# A nanobody against a Paenibacillus DUF3862 domain

A phenylalanine on one of the target's strands offers a broad aromatic surface to the binder. The target is a DUF3862 domain-containing protein from Paenibacillus, and the binder is a nanobody (VHH). All structures and binding changes here are computational predictions, unconfirmed by measurement.

Target sequence: MVAERHLPRKQAHRPKKQATITKEEFNKIENGQTYEEVAKIIGGPGELVAEAGTKGEKSHTVGYMYKGEGSPGANANFAFQDGKLVTKAQFGLK

Starting nanobody: QVKLEESGGGLVQAGRSLRLSCAASEHLSSFDAIGWFRQAPGKERESVAVIFMIGGFTSYADSVKGRFTISRDNAKKTLYLQMNSLKPEDTAVYYCAAMGKGRDDFDSWGQGTQVTVSS

Predicted starting complex, target first:
């Protein structure tokens, strides 16, 4: 099985799975965590939605979005500055 | 108390554009995030586009990416949503909402402005 909607169609590799986040997982996430720690709590990678500044500098900021469980369109957003979570936000998570 | 007031809604033909405005009672930098949400009849409210104050980055719903642009004018305390290539499925009441500093959810909401897209 290599199922990718854009073939060649076999069933081995998939594009990077975007995990969905629950309210319980969101509540476990704390400022100061790295993206890798956040992704481990959620169970997979988020969608990179923004990047500003230069990697390695204190002003470097990266934003990730996760689709969520809950209301239609439920989601969470995480902003990392200098590799550390500085802001988390959610809408509609259960 | 934070006040948010939306304007600019109306009836528009599919394929056309509309710009929504949201006037805030406070500087936009006093929030951790501010954005647009919408609710179609019989459906739950959904996120459309949000600006986060840290880094100024934006997040869009998949259904509006490439068509809608969120922006702001800090001097006027105003948030905008430029909606291009409108579709009937964009029909909804559009709300402006803000996440106060130290919060992790959107705790201040405007009254909404109706956008109706006819085919």
């Amino acid at each position: 099985m290599v199922a990718e909607r854009h073939l060649p169609r076999k069933q081995a590799h998939r594009p990077k799975k975007q995990a969905t986040i629950t309210k319980e997982e969101f509540n476990k996430i704390e400022n100061g965590q790295t993206y890798e720690e956040v992704a481990k709590i959620i169970g997979g990678p988020g969608e990179l939605v923004a990047e500003a500044g230069t990697k390695g500098e204190k002003s470097h900021t990266v934003g990730y979005m996760y689709k969520g469980e809950g209301s239609p369109g439920a989601n969470a957003n995480f902003a990392f500055q200098d590799g550390k979570l500085v802001t988390k936000a959610q809408f509609g998570l259960k | 108390q934070v006040k948010l007031e939306e304007s600019g809604g109306g009836l528009v033909q599919a394929g056309r554009s509309l710009r929504l405005s949201c006037a805030a009672s406070e500087h936009l930098s006093s929030f951790d995030a501010i954005g647009w949400f919408r609710q179609a009849p019989g459906k739950e409210r959904e996120s459309v586009a949000v600006i986060f104050m840290i880094g100024g980055f934006t997040s869009y719903a998949d259904s509006v990416k490439g068509r809608f642009t969120i922006s702001r004018d800090n001097a006027k305390k105003t948030l905008y949503l430029q909606m291009n290539s409108l579709k009937p499925e964009d029909t909804a009441v559009y709300y402006c909402a803000a996440m106060g500093k130290g919060r992790d959810d959107f705790d201040s909401w405007g009254q909404g402005t109706q956008v109706t897209v006819s085919s």

Numbering runs sequentially along each chain and follows no antibody scheme. That phenylalanine, target Phe91, initially sits against binder framework residues Phe37, Arg45 and Trp109. CDR2 covers neighbouring strands, while CDR3 reaches target Phe26 in a helix. Each mutant is made from the parent, the best design so far, and compared with it.

## 1. D104L

With D104L on the binder, predicted affinity decreases relative to the parent. In CDR3, Asp104 lies against target Phe26 and Lys88, and its backbone hydrogen-bonds to that of target Gln90. The leucine mutant has no reliable modelled pose, so its contacts cannot be read. An acid may suit the neighbouring lysine better, although no salt bridge is modelled there. Asp104 stays.

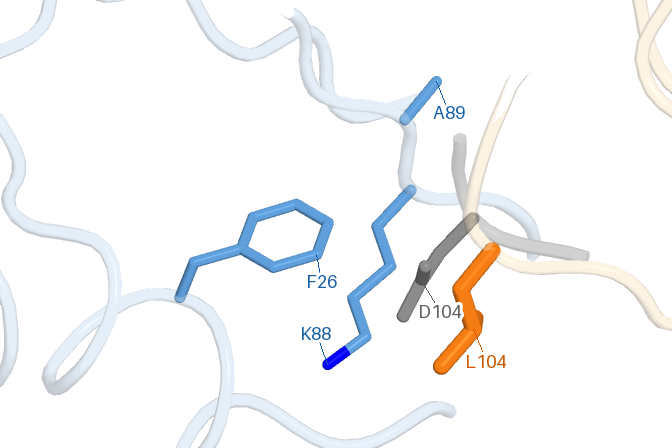
D104L beside target Phe26, Lys88 and Ala89, with the old side chain gray, the new one orange and target residues blue. In every panel, a dashed line is a polar contact in that particular model; only those that persist from model to model count as bonds in the text.

## 2. F52I

The F52I mutant shows improved predicted binding. Phe52 in CDR2 touches target Asn77 and Ala89; isoleucine keeps Asn77 and exchanges Ala89 for Thr87. A nonaromatic hydrophobic side chain may fit these small strand residues more comfortably than a rigid ring. This mutant becomes the parent.

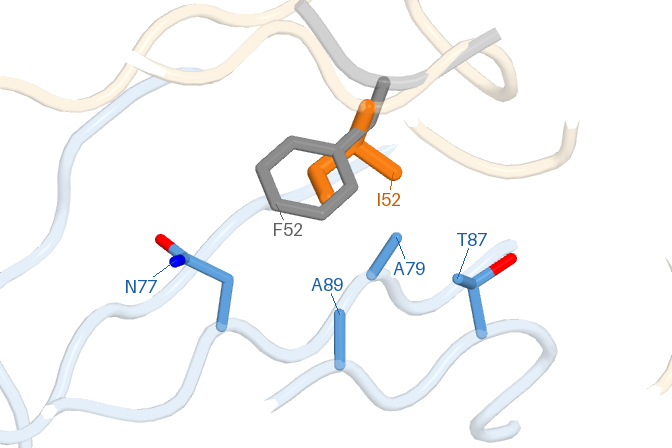
F52I with target Asn77, Ala79, Thr87 and Ala89.

## 3. D32N

D32N against the parent gives the parent a large predicted advantage. This CDR1 position only grazes target Thr87, whether it holds aspartate or asparagine. The mutation removes a negative charge with little change in shape, but the contacts do not explain so large a loss. The parent stands.

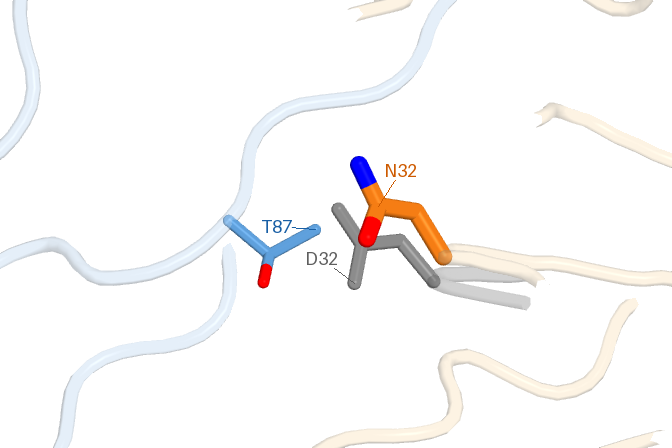
D32N near target Thr87.

## 4. I34M

Placing I34M on the binder raises computed affinity. Neither side chain at this CDR1 position makes lasting contact with the target, but binder Phe106 in CDR3 now meets target Phe91. The effect is probably indirect, perhaps through altered packing beneath the binding loops. Met34 is carried forward.

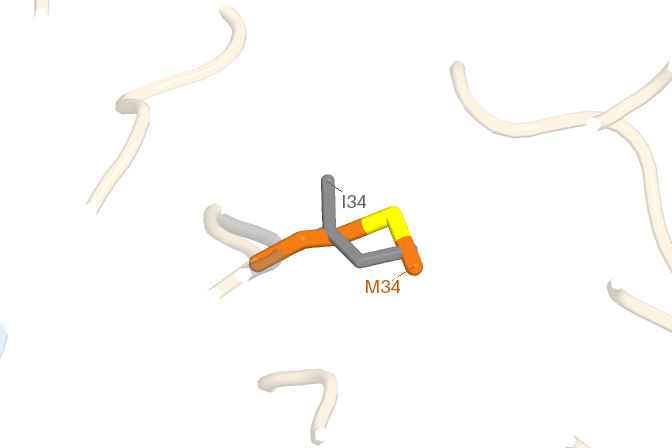
I34M, with no target residue close enough to be drawn.

## 5. I52M

The I52M mutant is predicted to bind better than the parent. Methionine retains isoleucine's contacts with target Asn77 and Thr87 and recovers Ala89, while binder Asp32 settles against Thr87. A long, flexible, unbranched side chain seems able to span a surface that phenylalanine and isoleucine each cover only partly. Met52 joins the parent.

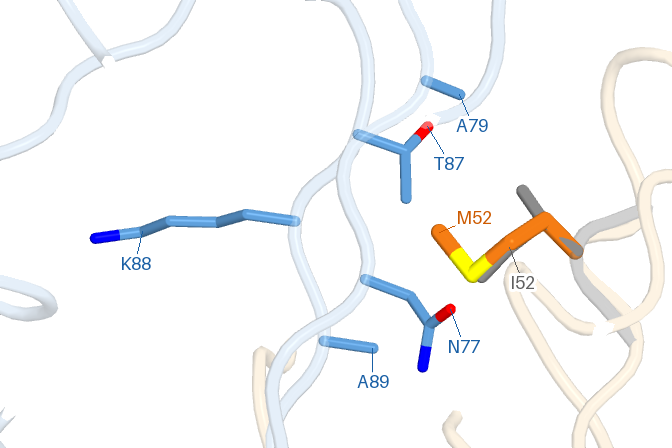
I52M with target Asn77, Ala79, Thr87, Lys88 and Ala89.

## 6. D32N

D32N against the updated parent leaves the predicted advantage with the parent. Aspartate and asparagine both rest on target Thr87, and the amide gains no hydrogen bond. Binder Ser47 picks up a contact with target Phe91, so the contacts again leave the loss unexplained. Asp32 stays.

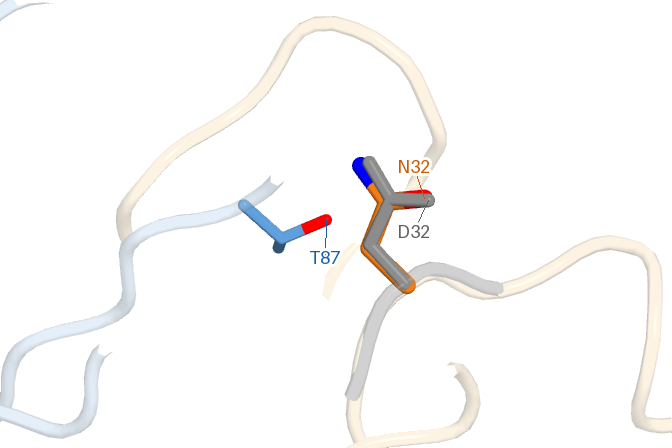
D32N against target Thr87.

## 7. D32E

With D32E, computed affinity roughly matches the parent's. Glutamate touches target Thr87 as aspartate does, and binder Ser47 again meets target Phe91. Together with the asparagine results, this suggests that charge matters more than length at position 32 in this background. The parent is unchanged.

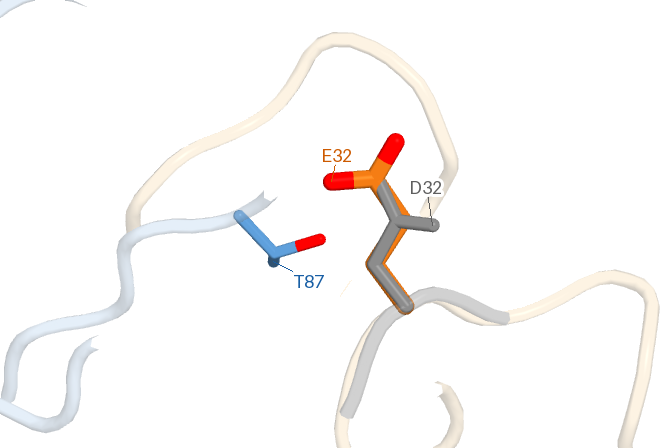
D32E against target Thr87.

## 8. F57E

The F57E mutant shows greatly reduced predicted binding. Phe57 in CDR2 lies across target Ala50, Thr61, Val62, Gly63 and Ala79, a patch where small side chains leave room for a ring. Glutamate hydrogen-bonds to Thr61 but loses Ala79. Elsewhere, binder Phe106 leaves target Phe91, and binder Asp62 approaches the like-charged target Glu47. Placing a charge on this largely nonpolar patch probably costs more than the hydrogen bond returns. Phe57 stays.

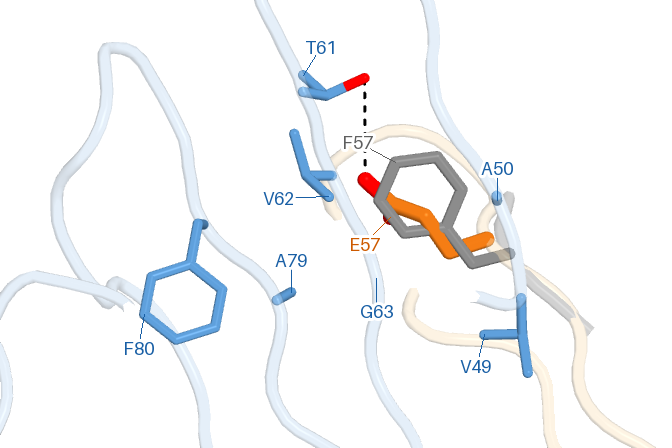
F57E over target Ala50, Thr61, Val62, Gly63 and Ala79.

## 9. F57W

F57W versus the parent strongly favors the parent in predicted binding. Tryptophan keeps all of phenylalanine's partners and adds target Val49, so lost contact is not the explanation. The larger ring system may sit less comfortably on the patch, which would mean that shape matters here as well as hydrophobicity. The mutation is dropped.

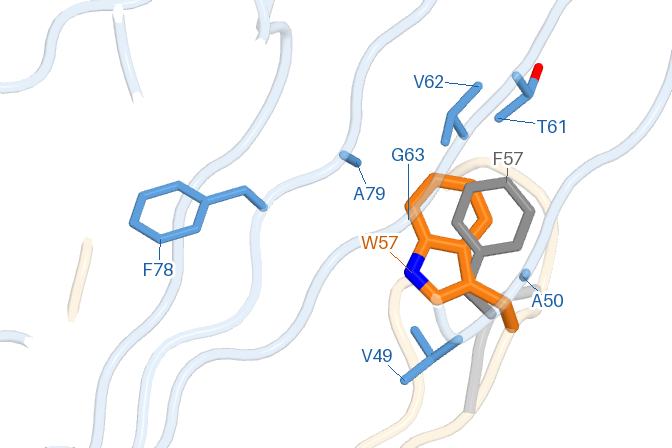
F57W over target Val49, Ala50, Thr61, Val62, Gly63 and Ala79.

## 10. V50N

With V50N on the binder, predicted affinity falls sharply. Val50 in CDR2 only brushes target Asn77, whereas asparagine hydrogen-bonds to it and touches target Phe91. However, binder Ser47 loses its hydrogen bond to target Asn75, binder Ser59 leaves target Met65, and the salt bridge from binder Lys65 to target Glu47 breaks. The local gain appears to come at the expense of surrounding interactions. Val50 stays.

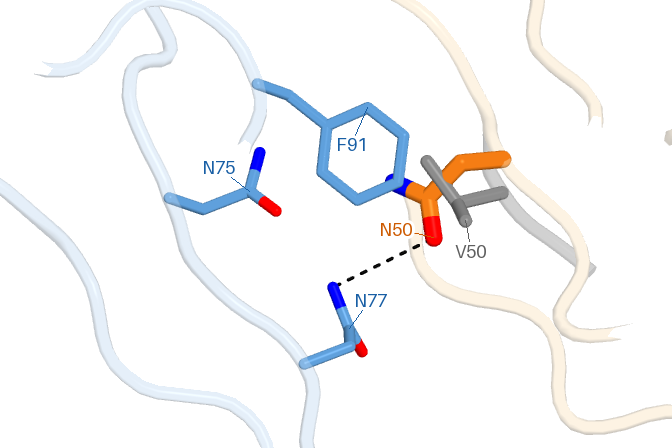
V50N with target Asn75, Asn77 and Phe91.

## 11. F106L

The F106L mutant shows weaker computed binding. Leucine still touches target Phe91 from CDR3, but binder Trp109 loses that residue, and binder Asp104 loses its backbone hydrogen bond to target Gln90. New contacts, including a salt bridge from binder Glu44 to target Lys94, do not compensate. The aromatic ring may help hold CDR3 in place along this strand. Phe106 stays.

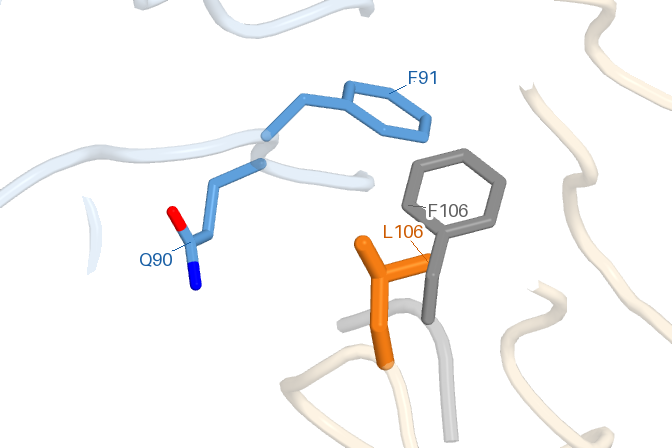
F106L beside target Gln90 and Phe91.

## 12. F31L+D32N+M99G

F31L+D32N+M99G against the parent gives the mutant the predicted advantage. CDR1 position 31 has no persistent target contact before or after. Where Asp32 simply rests on target Thr87, Asn32 hydrogen-bonds to it and to the backbone of target Lys88. In CDR3, glycine gives up Met99's contact with target Ala89. Binder Phe106 adds target Gln90, while binder Glu46 and Ser47 gain target Pro72 and Phe91, respectively.

Asparagine alone is unfavorable in the earlier parents, so its effect seems to depend on context. Removing the methionine side chain might let the amide approach the strand, but no mutation can be credited separately. The whole set is carried forward.

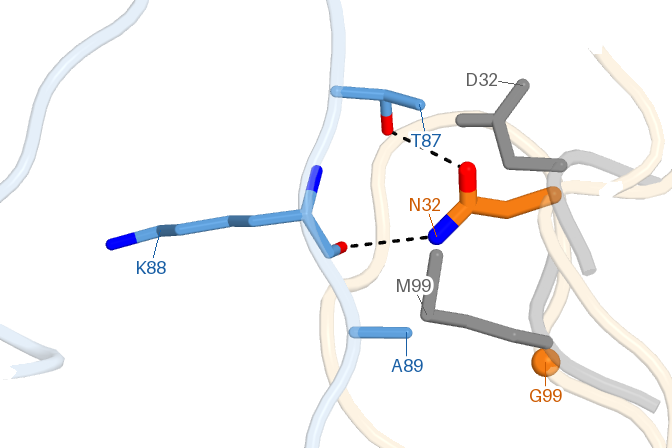
D32N and M99G with target Thr87, Lys88 and Ala89.

## 13. I54H+S59N+D104K

With I54H+S59N+D104K, computed affinity drops far below the parent's. In the parent's CDR2, Ile54 touches target Gln81 and Val86, and Ser59 touches target Met65 while hydrogen-bonding to target Asn77. The mutant yields no dependable pose. Lys104 could repel target Lys88, and histidine may suit Val86 poorly, but these effects cannot be separated. None of the mutations is kept.

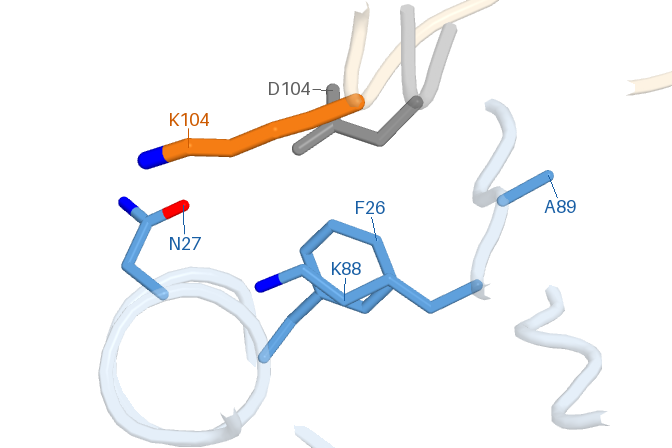
D104K near target Phe26, Asn27, Lys88 and Ala89.

## 14. V50Y+G55K+D104A

The V50Y+G55K+D104A mutant shows much weaker predicted binding. Tyr50 hydrogen-bonds to target Asn75 and Asn77, which valine only skims. In CDR2, Lys55 lies against target Ala52 and Thr61, where glycine hardly reaches Thr61. Ala104 preserves aspartate's contacts, including the backbone hydrogen bond. Meanwhile, binder Ser47 loses its bond to target Asn75, Met52 loses target Ala89, and Ile54 loses target Val86. Added bulk may displace CDR2, though the cause is not isolated. The parent stands.

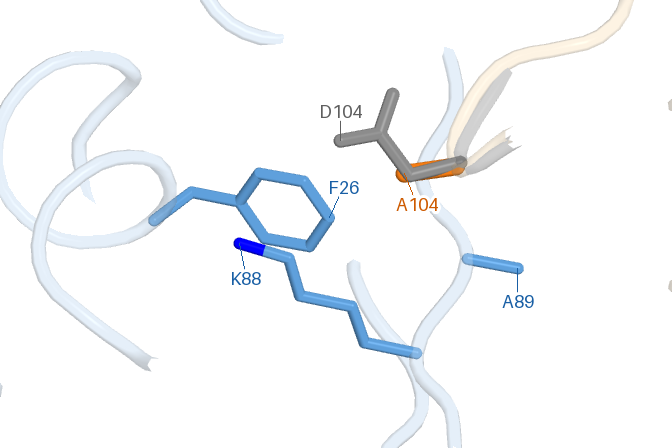
D104A with target Phe26, Lys88 and Ala89.

## 15. S59I

S59I versus the parent is predicted to favor the parent by a wide margin. Isoleucine touches target Met65 and Asn77 but cannot make serine's side-chain hydrogen bond to Asn77. The position appears to need a small hydroxyl group more than extra hydrophobic surface. Ser59 stays.

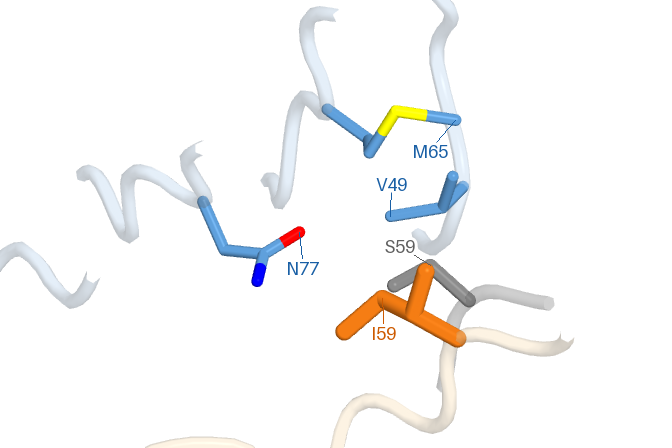
S59I with target Val49, Met65 and Asn77.

## 16. M52S+S59L+F106S

With M52S+S59L+F106S on the binder, predicted affinity decreases greatly, and the pose shifts. Met52 spans target Asn77, Thr87, Lys88 and Ala89, whereas serine only grazes Thr87. Leu59 touches target Val49 and Met65 but lacks the hydrogen bond to Asn77. Ser106 loses target Phe91 and scarcely reaches Gln90, and binder Ser47 loses target Asn75 and Phe91. Reduced hydrophobic cover and lost hydrogen bonds plausibly both contribute, in unknown shares. The set is dropped.

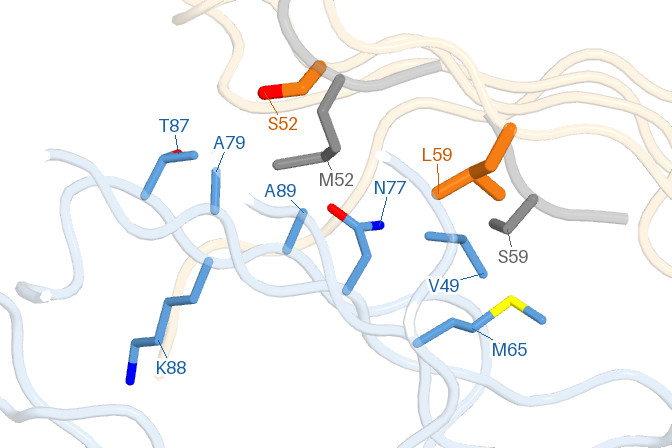
M52S and S59L with target Val49, Met65, Asn77, Thr87, Lys88 and Ala89.

## 17. V50F

The V50F mutant shows reduced computed binding. Valine sits lightly beside target Asn75 and Asn77, while phenylalanine presses against both and reaches target Ala89 and Gln90. The added contacts do not account for the loss. Considering the asparagine and tyrosine mutants too, this position may simply be best served by a small nonpolar residue. Val50 stays.

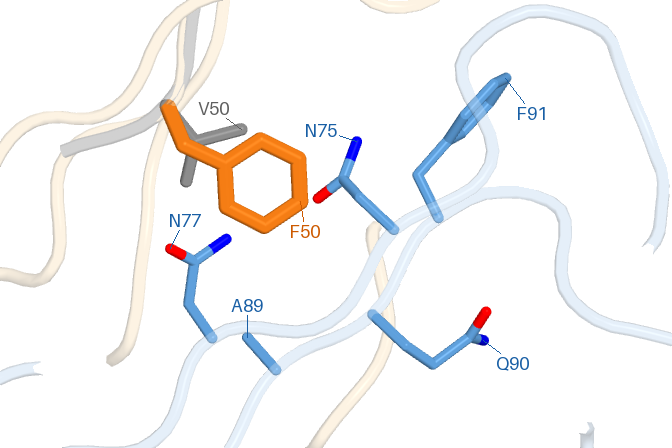
V50F with target Asn75, Asn77, Ala89, Gln90 and Phe91.

## What this target wants from a binder

The best design is mutant 12, which differs from the start by F31L+D32N+I34M+F52M+M99G. It is predicted to bind far better than the starting nanobody, with a reliably modelled interface.

Final sequence: QVKLEESGGGLVQAGRSLRLSCAASEHLSSLNAMGWFRQAPGKERESVAVIMMIGGFTSYADSVKGRFTISRDNAKKTLYLQMNSLKPEDTAVYYCAAGGKGRDDFDSWGQGTQVTVSS

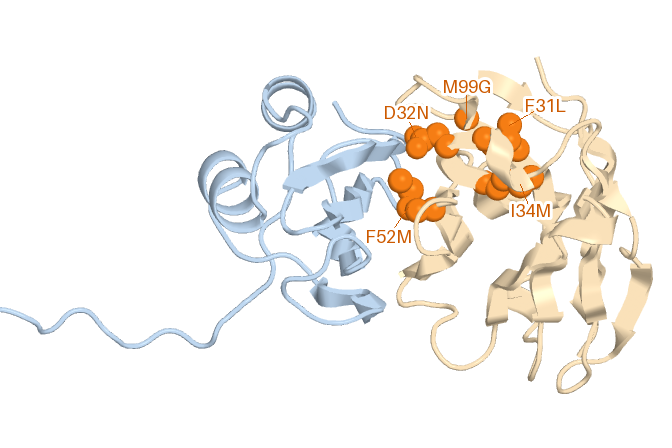
The final complex, with the target pale blue, the binder pale orange and side chains that differ from the start as orange spheres.

The predictions favor aromatic cover for target Phe91, supplied by binder Phe37, Phe106 and Trp109. Along the strands, they favor Phe57 over the patch around target Gly63, flexible Met52 across target Asn77 and Thr87 to Ala89, and a small nonpolar Val50. Met34 seems to help from outside the interface.

The favored polar contacts are binder Ser59 to target Asn77, Ser47 to target Asn75, and the backbone of Asp104 to that of target Gln90. Binder Asp62 and Lys65 form salt bridges with target Lys67 and Glu47, respectively. Asn32, bonding to target Thr87 and the Lys88 backbone, is favored only in the design that also carries Leu31 and Gly99; in earlier parents, an acid does better.

The predictions argue against glutamate or tryptophan at binder position 57, polar or bulky replacements at 50, isoleucine at 59, and leucine at 104 or 106. Extra contacts alone are a poor guide here, especially when they come at the cost of existing hydrogen bonds.